An isoleucine on one of the target's strands lay at the heart of this site, offering an antibody both backbone hydrogen bonds and a nonpolar surface. The target was a putative Se/S carrier protein-like domain-containing protein, and the binder was an antibody Fv.

Target sequence: MKTYYVLFPNHMNAIRLKEILTRRNYRVTIVPTPRELSASCGISLLICEEDIDDIKAIIEKKRVETLGIASIEKATCPMKD

Starting binder: VH: QVQLVQSGAEVKKPGSSVKVSCKASGGKVREYLISWVRQAPGQGLEWMGWILPIRGTTNYAQKFQGRVIITADESSNTAYMELNSLKSEDTAVYYCAKNLADIIWPLSPPIPLILKIWGQGTMVTVSS VL: DIVLTQTPLSLPVSLGDQASISCRSSQSLLDSNGNTELHWYLQKPGQSPKLLIYKVSNRASGVPDRFSGSGSGTDFTLKISRVEAEDLGVYFCSQSLNTDSATFGAGTKLELK

All structures and binding changes here came from computational prediction, not from experiment. Binder residues carry H: or L: for the heavy or light chain, target residues have no prefix, and numbering is sequential along each chain.

At the start, CDR-H3 ran along that strand, making backbone hydrogen bonds with L67, S71 and the central isoleucine, I69. H:I104 nestled against Y4, I52 and the strand, while H:W105 reached the helix residues K56, I59 and E60. The light chain met the loop from R35 to A39. Each variant was built on and compared with the template, the best design up to that point.

The first mutation, L to W at position H:107, left predicted affinity about the same and was not kept. Leucine had rested on G68, and tryptophan spread onto T66 and L67 too, so covering more surface was not enough here.

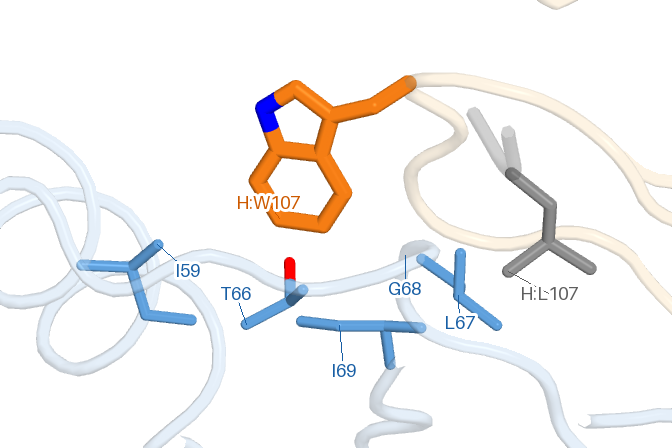
L to W at position H:107 near I59 and T66 to I69, with the old side chain gray, the new one orange and target residues blue. These views use one predicted model apiece and draw its polar contacts as dashes; the text counts only contacts that most of the models share.

Changing E to P at position H:31, in CDR-H1, was predicted to make little difference, and the template stayed. The salt bridge with K2 disappeared with nothing in its place. It may have been dispensable because H:D102 also paired with that lysine.

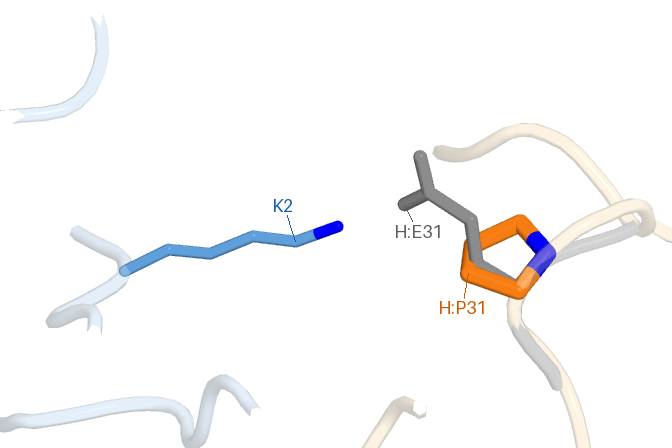
E to P at position H:31, shown with K2.

P to G at position H:106 was predicted to improve binding and entered the template. Both residues only grazed L67 and G68, but H:P109 now settled on L67 while H:L107 left G68. Glycine allows backbone angles that proline forbids, so the gain plausibly came from letting the loop reseat.

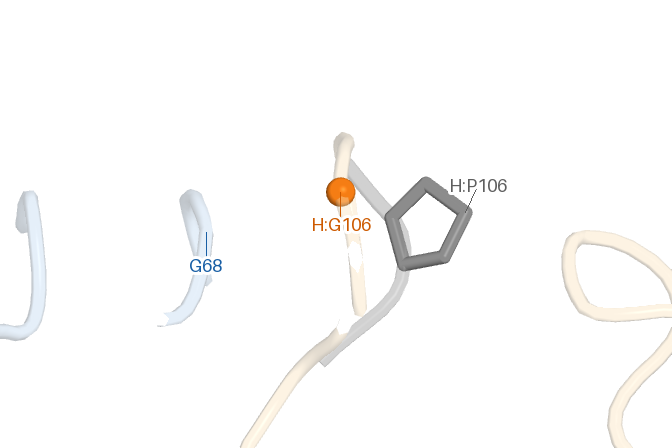
P to G at position H:106, beside G68.

With P to S at position H:109, predicted affinity hardly moved, so proline remained. Serine gave up packing against L67 for a hydrogen bond to the S38 backbone, apparently an even trade.

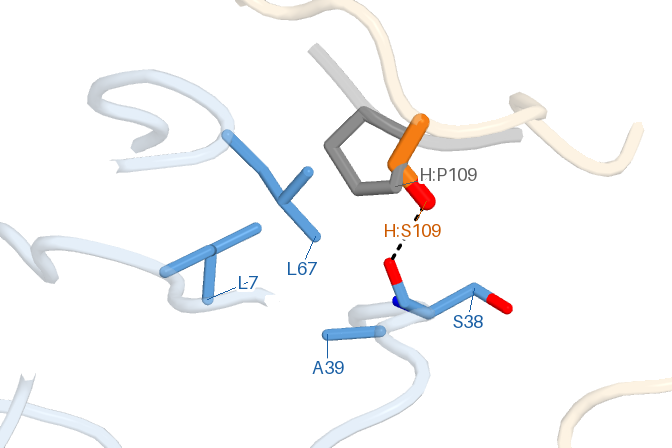
P to S at position H:109, with L7, S38, A39 and L67.

The next variant combined A to Y at position H:101 with P to Y at position H:112. Predicted affinity was higher, and both mutations were carried forward. H:Y101 lay against E36 and L37, which alanine had only brushed. H:Y112 kept proline's contact with S38, added L37 and hydrogen-bonded to the S38 backbone. Fuller coverage of this target loop may have outweighed the loss of light-chain hydrogen bonds to R35 and L37, though this variant could not divide the credit between the tyrosines.

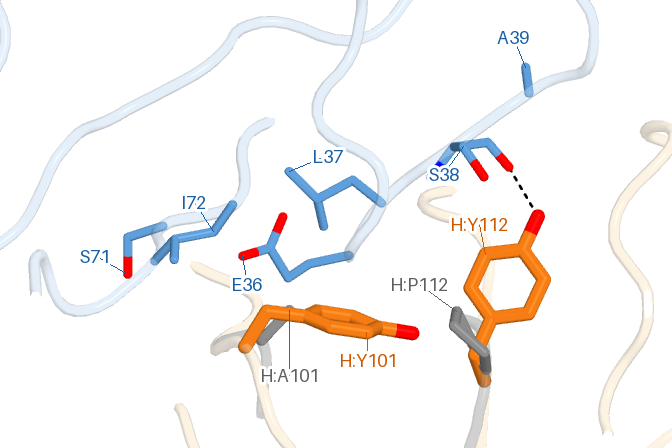
A to Y at position H:101 and P to Y at position H:112, with E36 to A39, S71 and I72.

Pairing P to L at position H:110 with Y to L at position L:54 had no clear effect on predicted binding, and neither was adopted. H:110 lost its faint contacts with L7 and L37, while the framework residue L:54 kept E36 but let go of R35. New hydrogen bonds, from L:E37 to S38 and from L:N58 to R35, may have compensated.

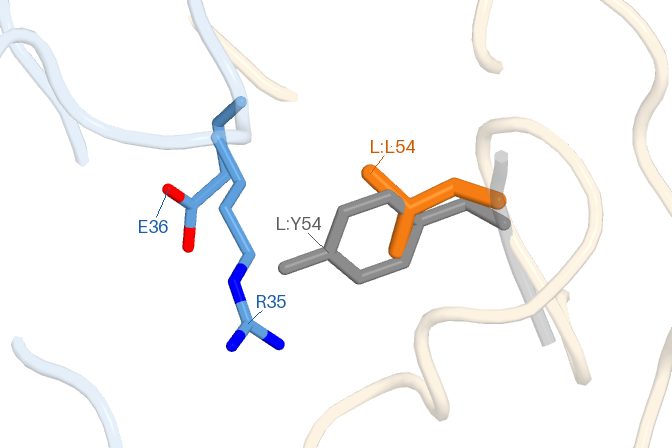
Y to L at position L:54, beside R35 and E36.

D to Q at position H:102 gave much the same predicted affinity, leaving the template unchanged. Glutamine lost the salt bridge with K2, but preserved the backbone pairing with S71 and added hydrogen bonding to that residue. A negative charge therefore seemed replaceable here by other polar contacts.

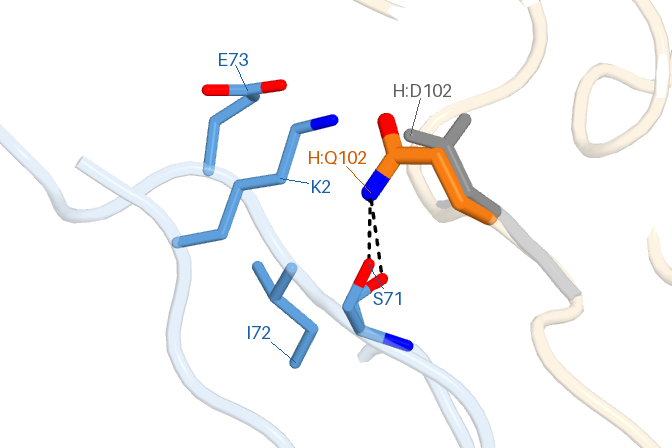
D to Q at position H:102, with K2 and S71 to E73.

I to K at position H:103 was predicted to impair binding severely and was discarded. Isoleucine had only skimmed I69 and A70. Lysine formed a hydrogen bond to the L67 backbone, while H:S108 lost both its backbone bond and its packing there. The charged side chain probably disturbed how CDR-H3 sat on this largely nonpolar stretch, a reminder that a position with little contact can still be sensitive.

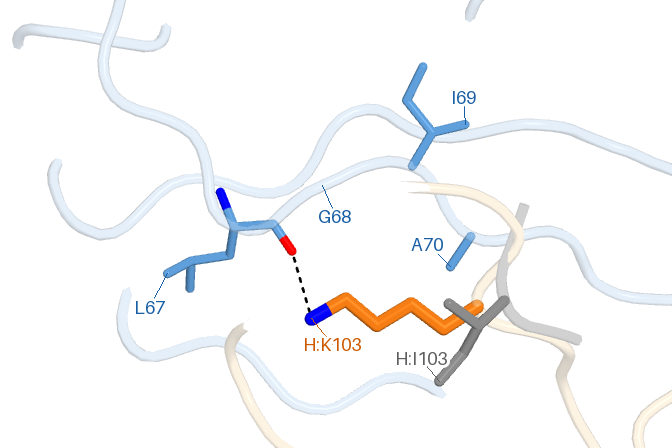
I to K at position H:103, alongside L67 to A70.

Predicted affinity was lower after reverting Y to A at position H:101, so tyrosine stayed. Alanine was too short to do more than brush E36 and L37. This reversion isolated one half of the earlier tyrosine pair and indicated that H:Y101 contributed in its own right.

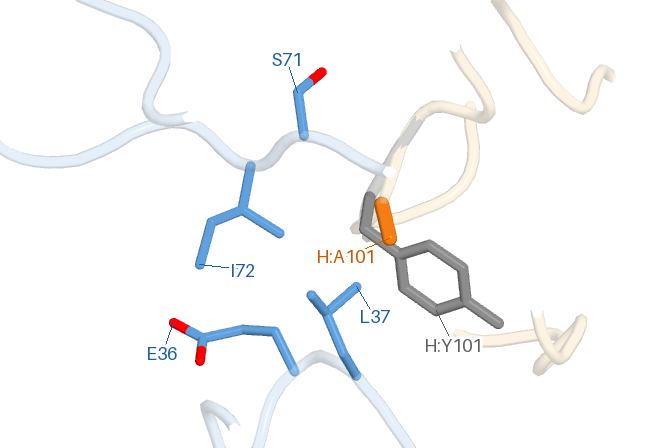
Y to A at position H:101, with E36, L37, S71 and I72.

Together, D to Q at position H:102 and W to D at position H:105 gave far lower predicted affinity and were rejected. H:Q102 again held S71 without the K2 salt bridge. H:D105 stayed on I69 but lost tryptophan's contacts with K56, I59, E60 and G68, and the backbone bond from H:S108 to L67 also went. Since the glutamine alone had been neutral, the likely cause was replacing a large ring that spanned strand and helix with a small charged group.

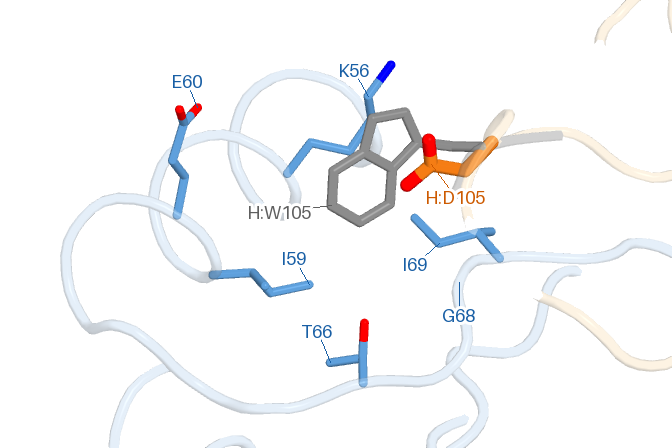
W to D at position H:105, with K56, I59, E60, T66, G68 and I69.

A variant carrying Y to P at position H:112 and N to D at position L:33, in CDR-L1, was predicted to impair binding and was dropped. Proline still touched S38 but lost L37 and the hydrogen bond to the S38 backbone, while L:33 shifted from A39 to S40. H:L107 also took over from H:S108 in pairing with L67. The result fitted a useful role for H:Y112, although the new aspartate could also have been responsible.

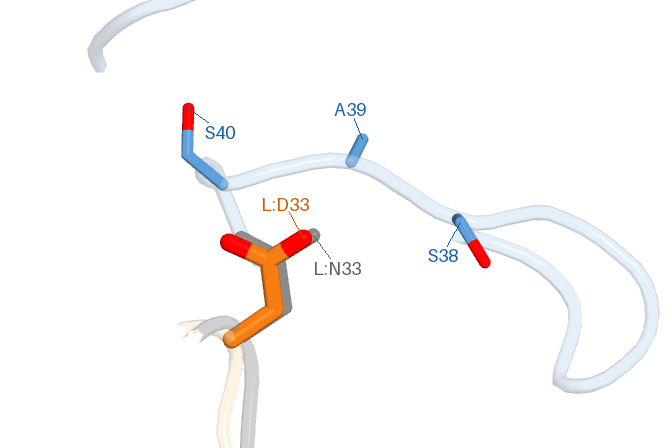
N to D at position L:33, near S38, A39 and S40.

When D to L at position H:102 came with P to G at position H:109, predicted affinity was much lower, and the template stood. Leucine kept the S71 backbone bond and lay against K2, S71 and E73, but made no salt bridge. Glycine lost nearly all of proline's contact with L67 and G68. A greasy residue among polar neighbours, a loss of packing at H:109, or both could explain the drop.

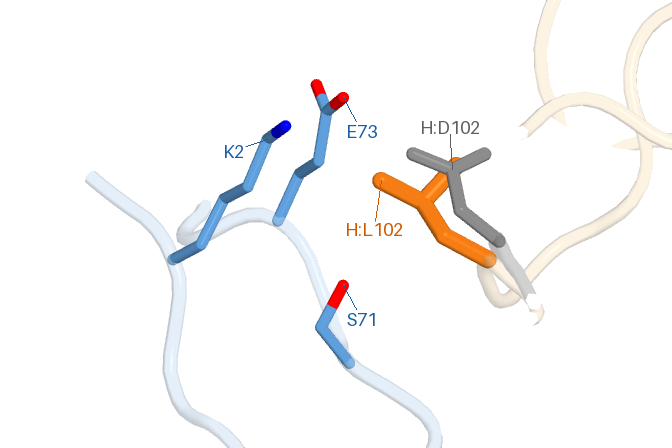
D to L at position H:102, with K2, S71 and E73.

P to I at position H:109 was predicted to improve binding greatly, and this variant became the template. Isoleucine retained L67 and G68, extended to L7, I69 and A70, and formed a backbone hydrogen bond with L67. Unlike proline, it has a backbone NH to donate. Serine and glycine have one too, yet neither had brought a gain in its own variant, which suggested that filling the nonpolar patch with a branched side chain was important.

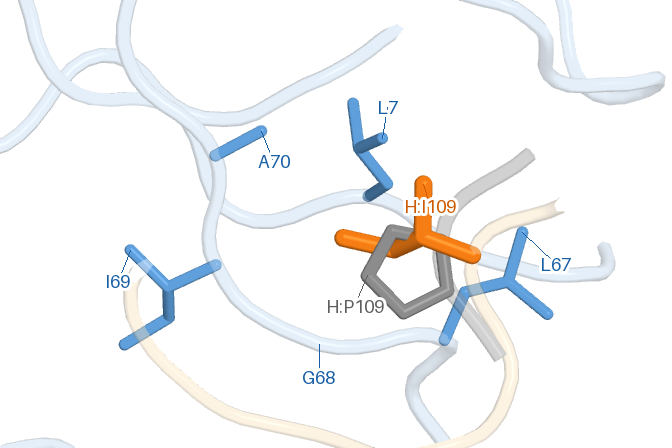
P to I at position H:109, with L7 and L67 to A70.

Combining D to S at position H:102 with Y to A at position L:54 lowered predicted affinity, so neither was retained. Serine maintained the backbone bond with S71 but lost K2, and alanine no longer reached R35 or E36. Side-chain contacts vanished in separate places, and their costs could not be told apart.

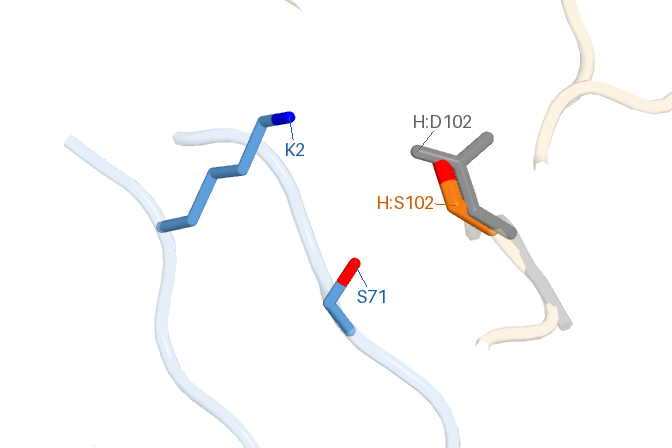
D to S at position H:102, beside K2 and S71.

For N to S at position L:33, predicted binding was essentially unchanged, and asparagine stayed. Serine still met A39 but gave up the packing and hydrogen bond at S40, implying that these added little.

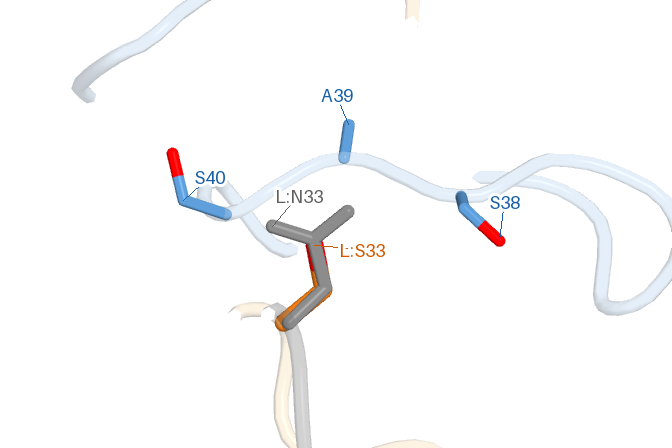
N to S at position L:33, near S38, A39 and S40.

Y to F at position L:54 was predicted to be about neutral and was not taken up. Phenylalanine rested on R35 and E36 as tyrosine had, so the hydroxyl appeared unnecessary.

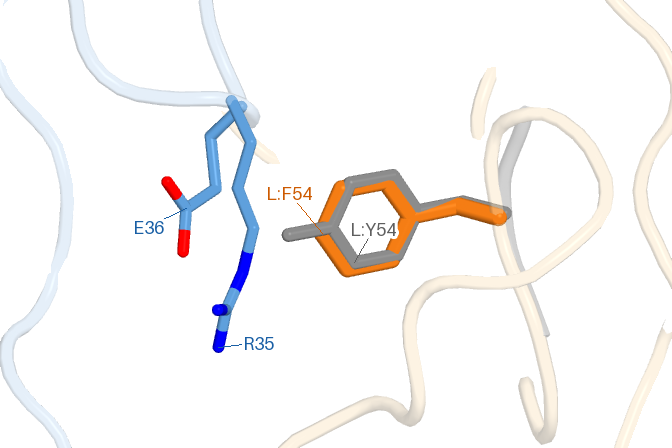
Y to F at position L:54, with R35 and E36.

D to G at position H:102 together with I to R at position H:103 was predicted to impair binding sharply, and the variant was set aside. The binder could not be placed reliably on the target, so no contacts explained the result. The mutations removed the K2 partner at H:102 and again put a positive charge at H:103, echoing the lysine variant without proving a shared cause.

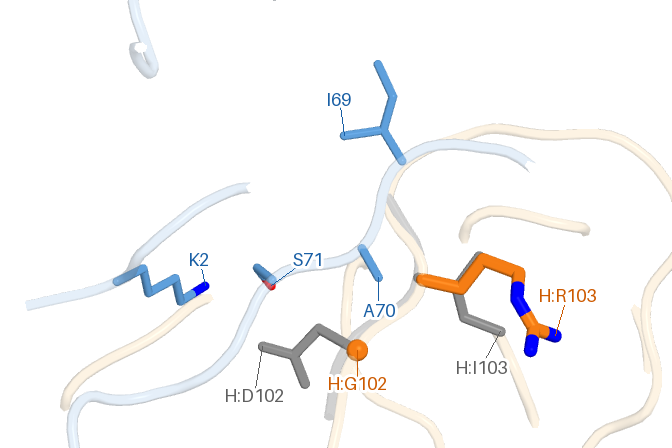
D to G at position H:102 and I to R at position H:103, with K2, I69, A70 and S71.

The best design overall carried A to Y at position H:101, P to G at position H:106, P to I at position H:109 and P to Y at position H:112, all in CDR-H3. Its predicted affinity was far higher than that of the starting binder, and its interface was modelled with confidence.

Final binder: VH: QVQLVQSGAEVKKPGSSVKVSCKASGGKVREYLISWVRQAPGQGLEWMGWILPIRGTTNYAQKFQGRVIITADESSNTAYMELNSLKSEDTAVYYCAKNLYDIIWGLSIPIYLILKIWGQGTMVTVSS VL: DIVLTQTPLSLPVSLGDQASISCRSSQSLLDSNGNTELHWYLQKPGQSPKLLIYKVSNRASGVPDRFSGSGSGTDFTLKISRVEAEDLGVYFCSQSLNTDSATFGAGTKLELK

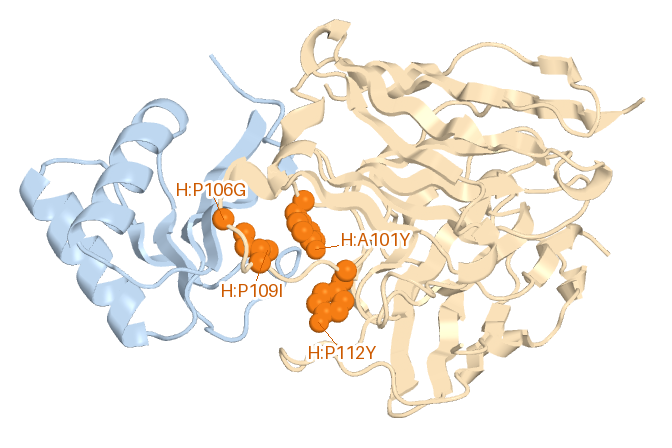
The final complex, with the target pale blue, the binder pale orange and side chains that differ from the start as orange spheres.

Against this target, the predictions favored a CDR-H3 that paired its backbone with L67, I69 and S71 and covered the adjoining surface with hydrophobic side chains. That meant a large aromatic at H:105, a branched nonpolar residue at H:109 and, judging from contacts alone, isoleucine at H:104. They also favored a flexible glycine at H:106 and tyrosines facing L37 and S38, with firmer evidence for H:101 than for H:112. Aspartate or glutamine suited H:102, while H:31, H:107, L:33 and L:54 tolerated the single mutations tried. The changes to avoid were a positive charge at H:103, a small acidic residue at H:105, alanine at H:101, and removing the H:102 charge while also stripping the side chain at H:109 or L:54.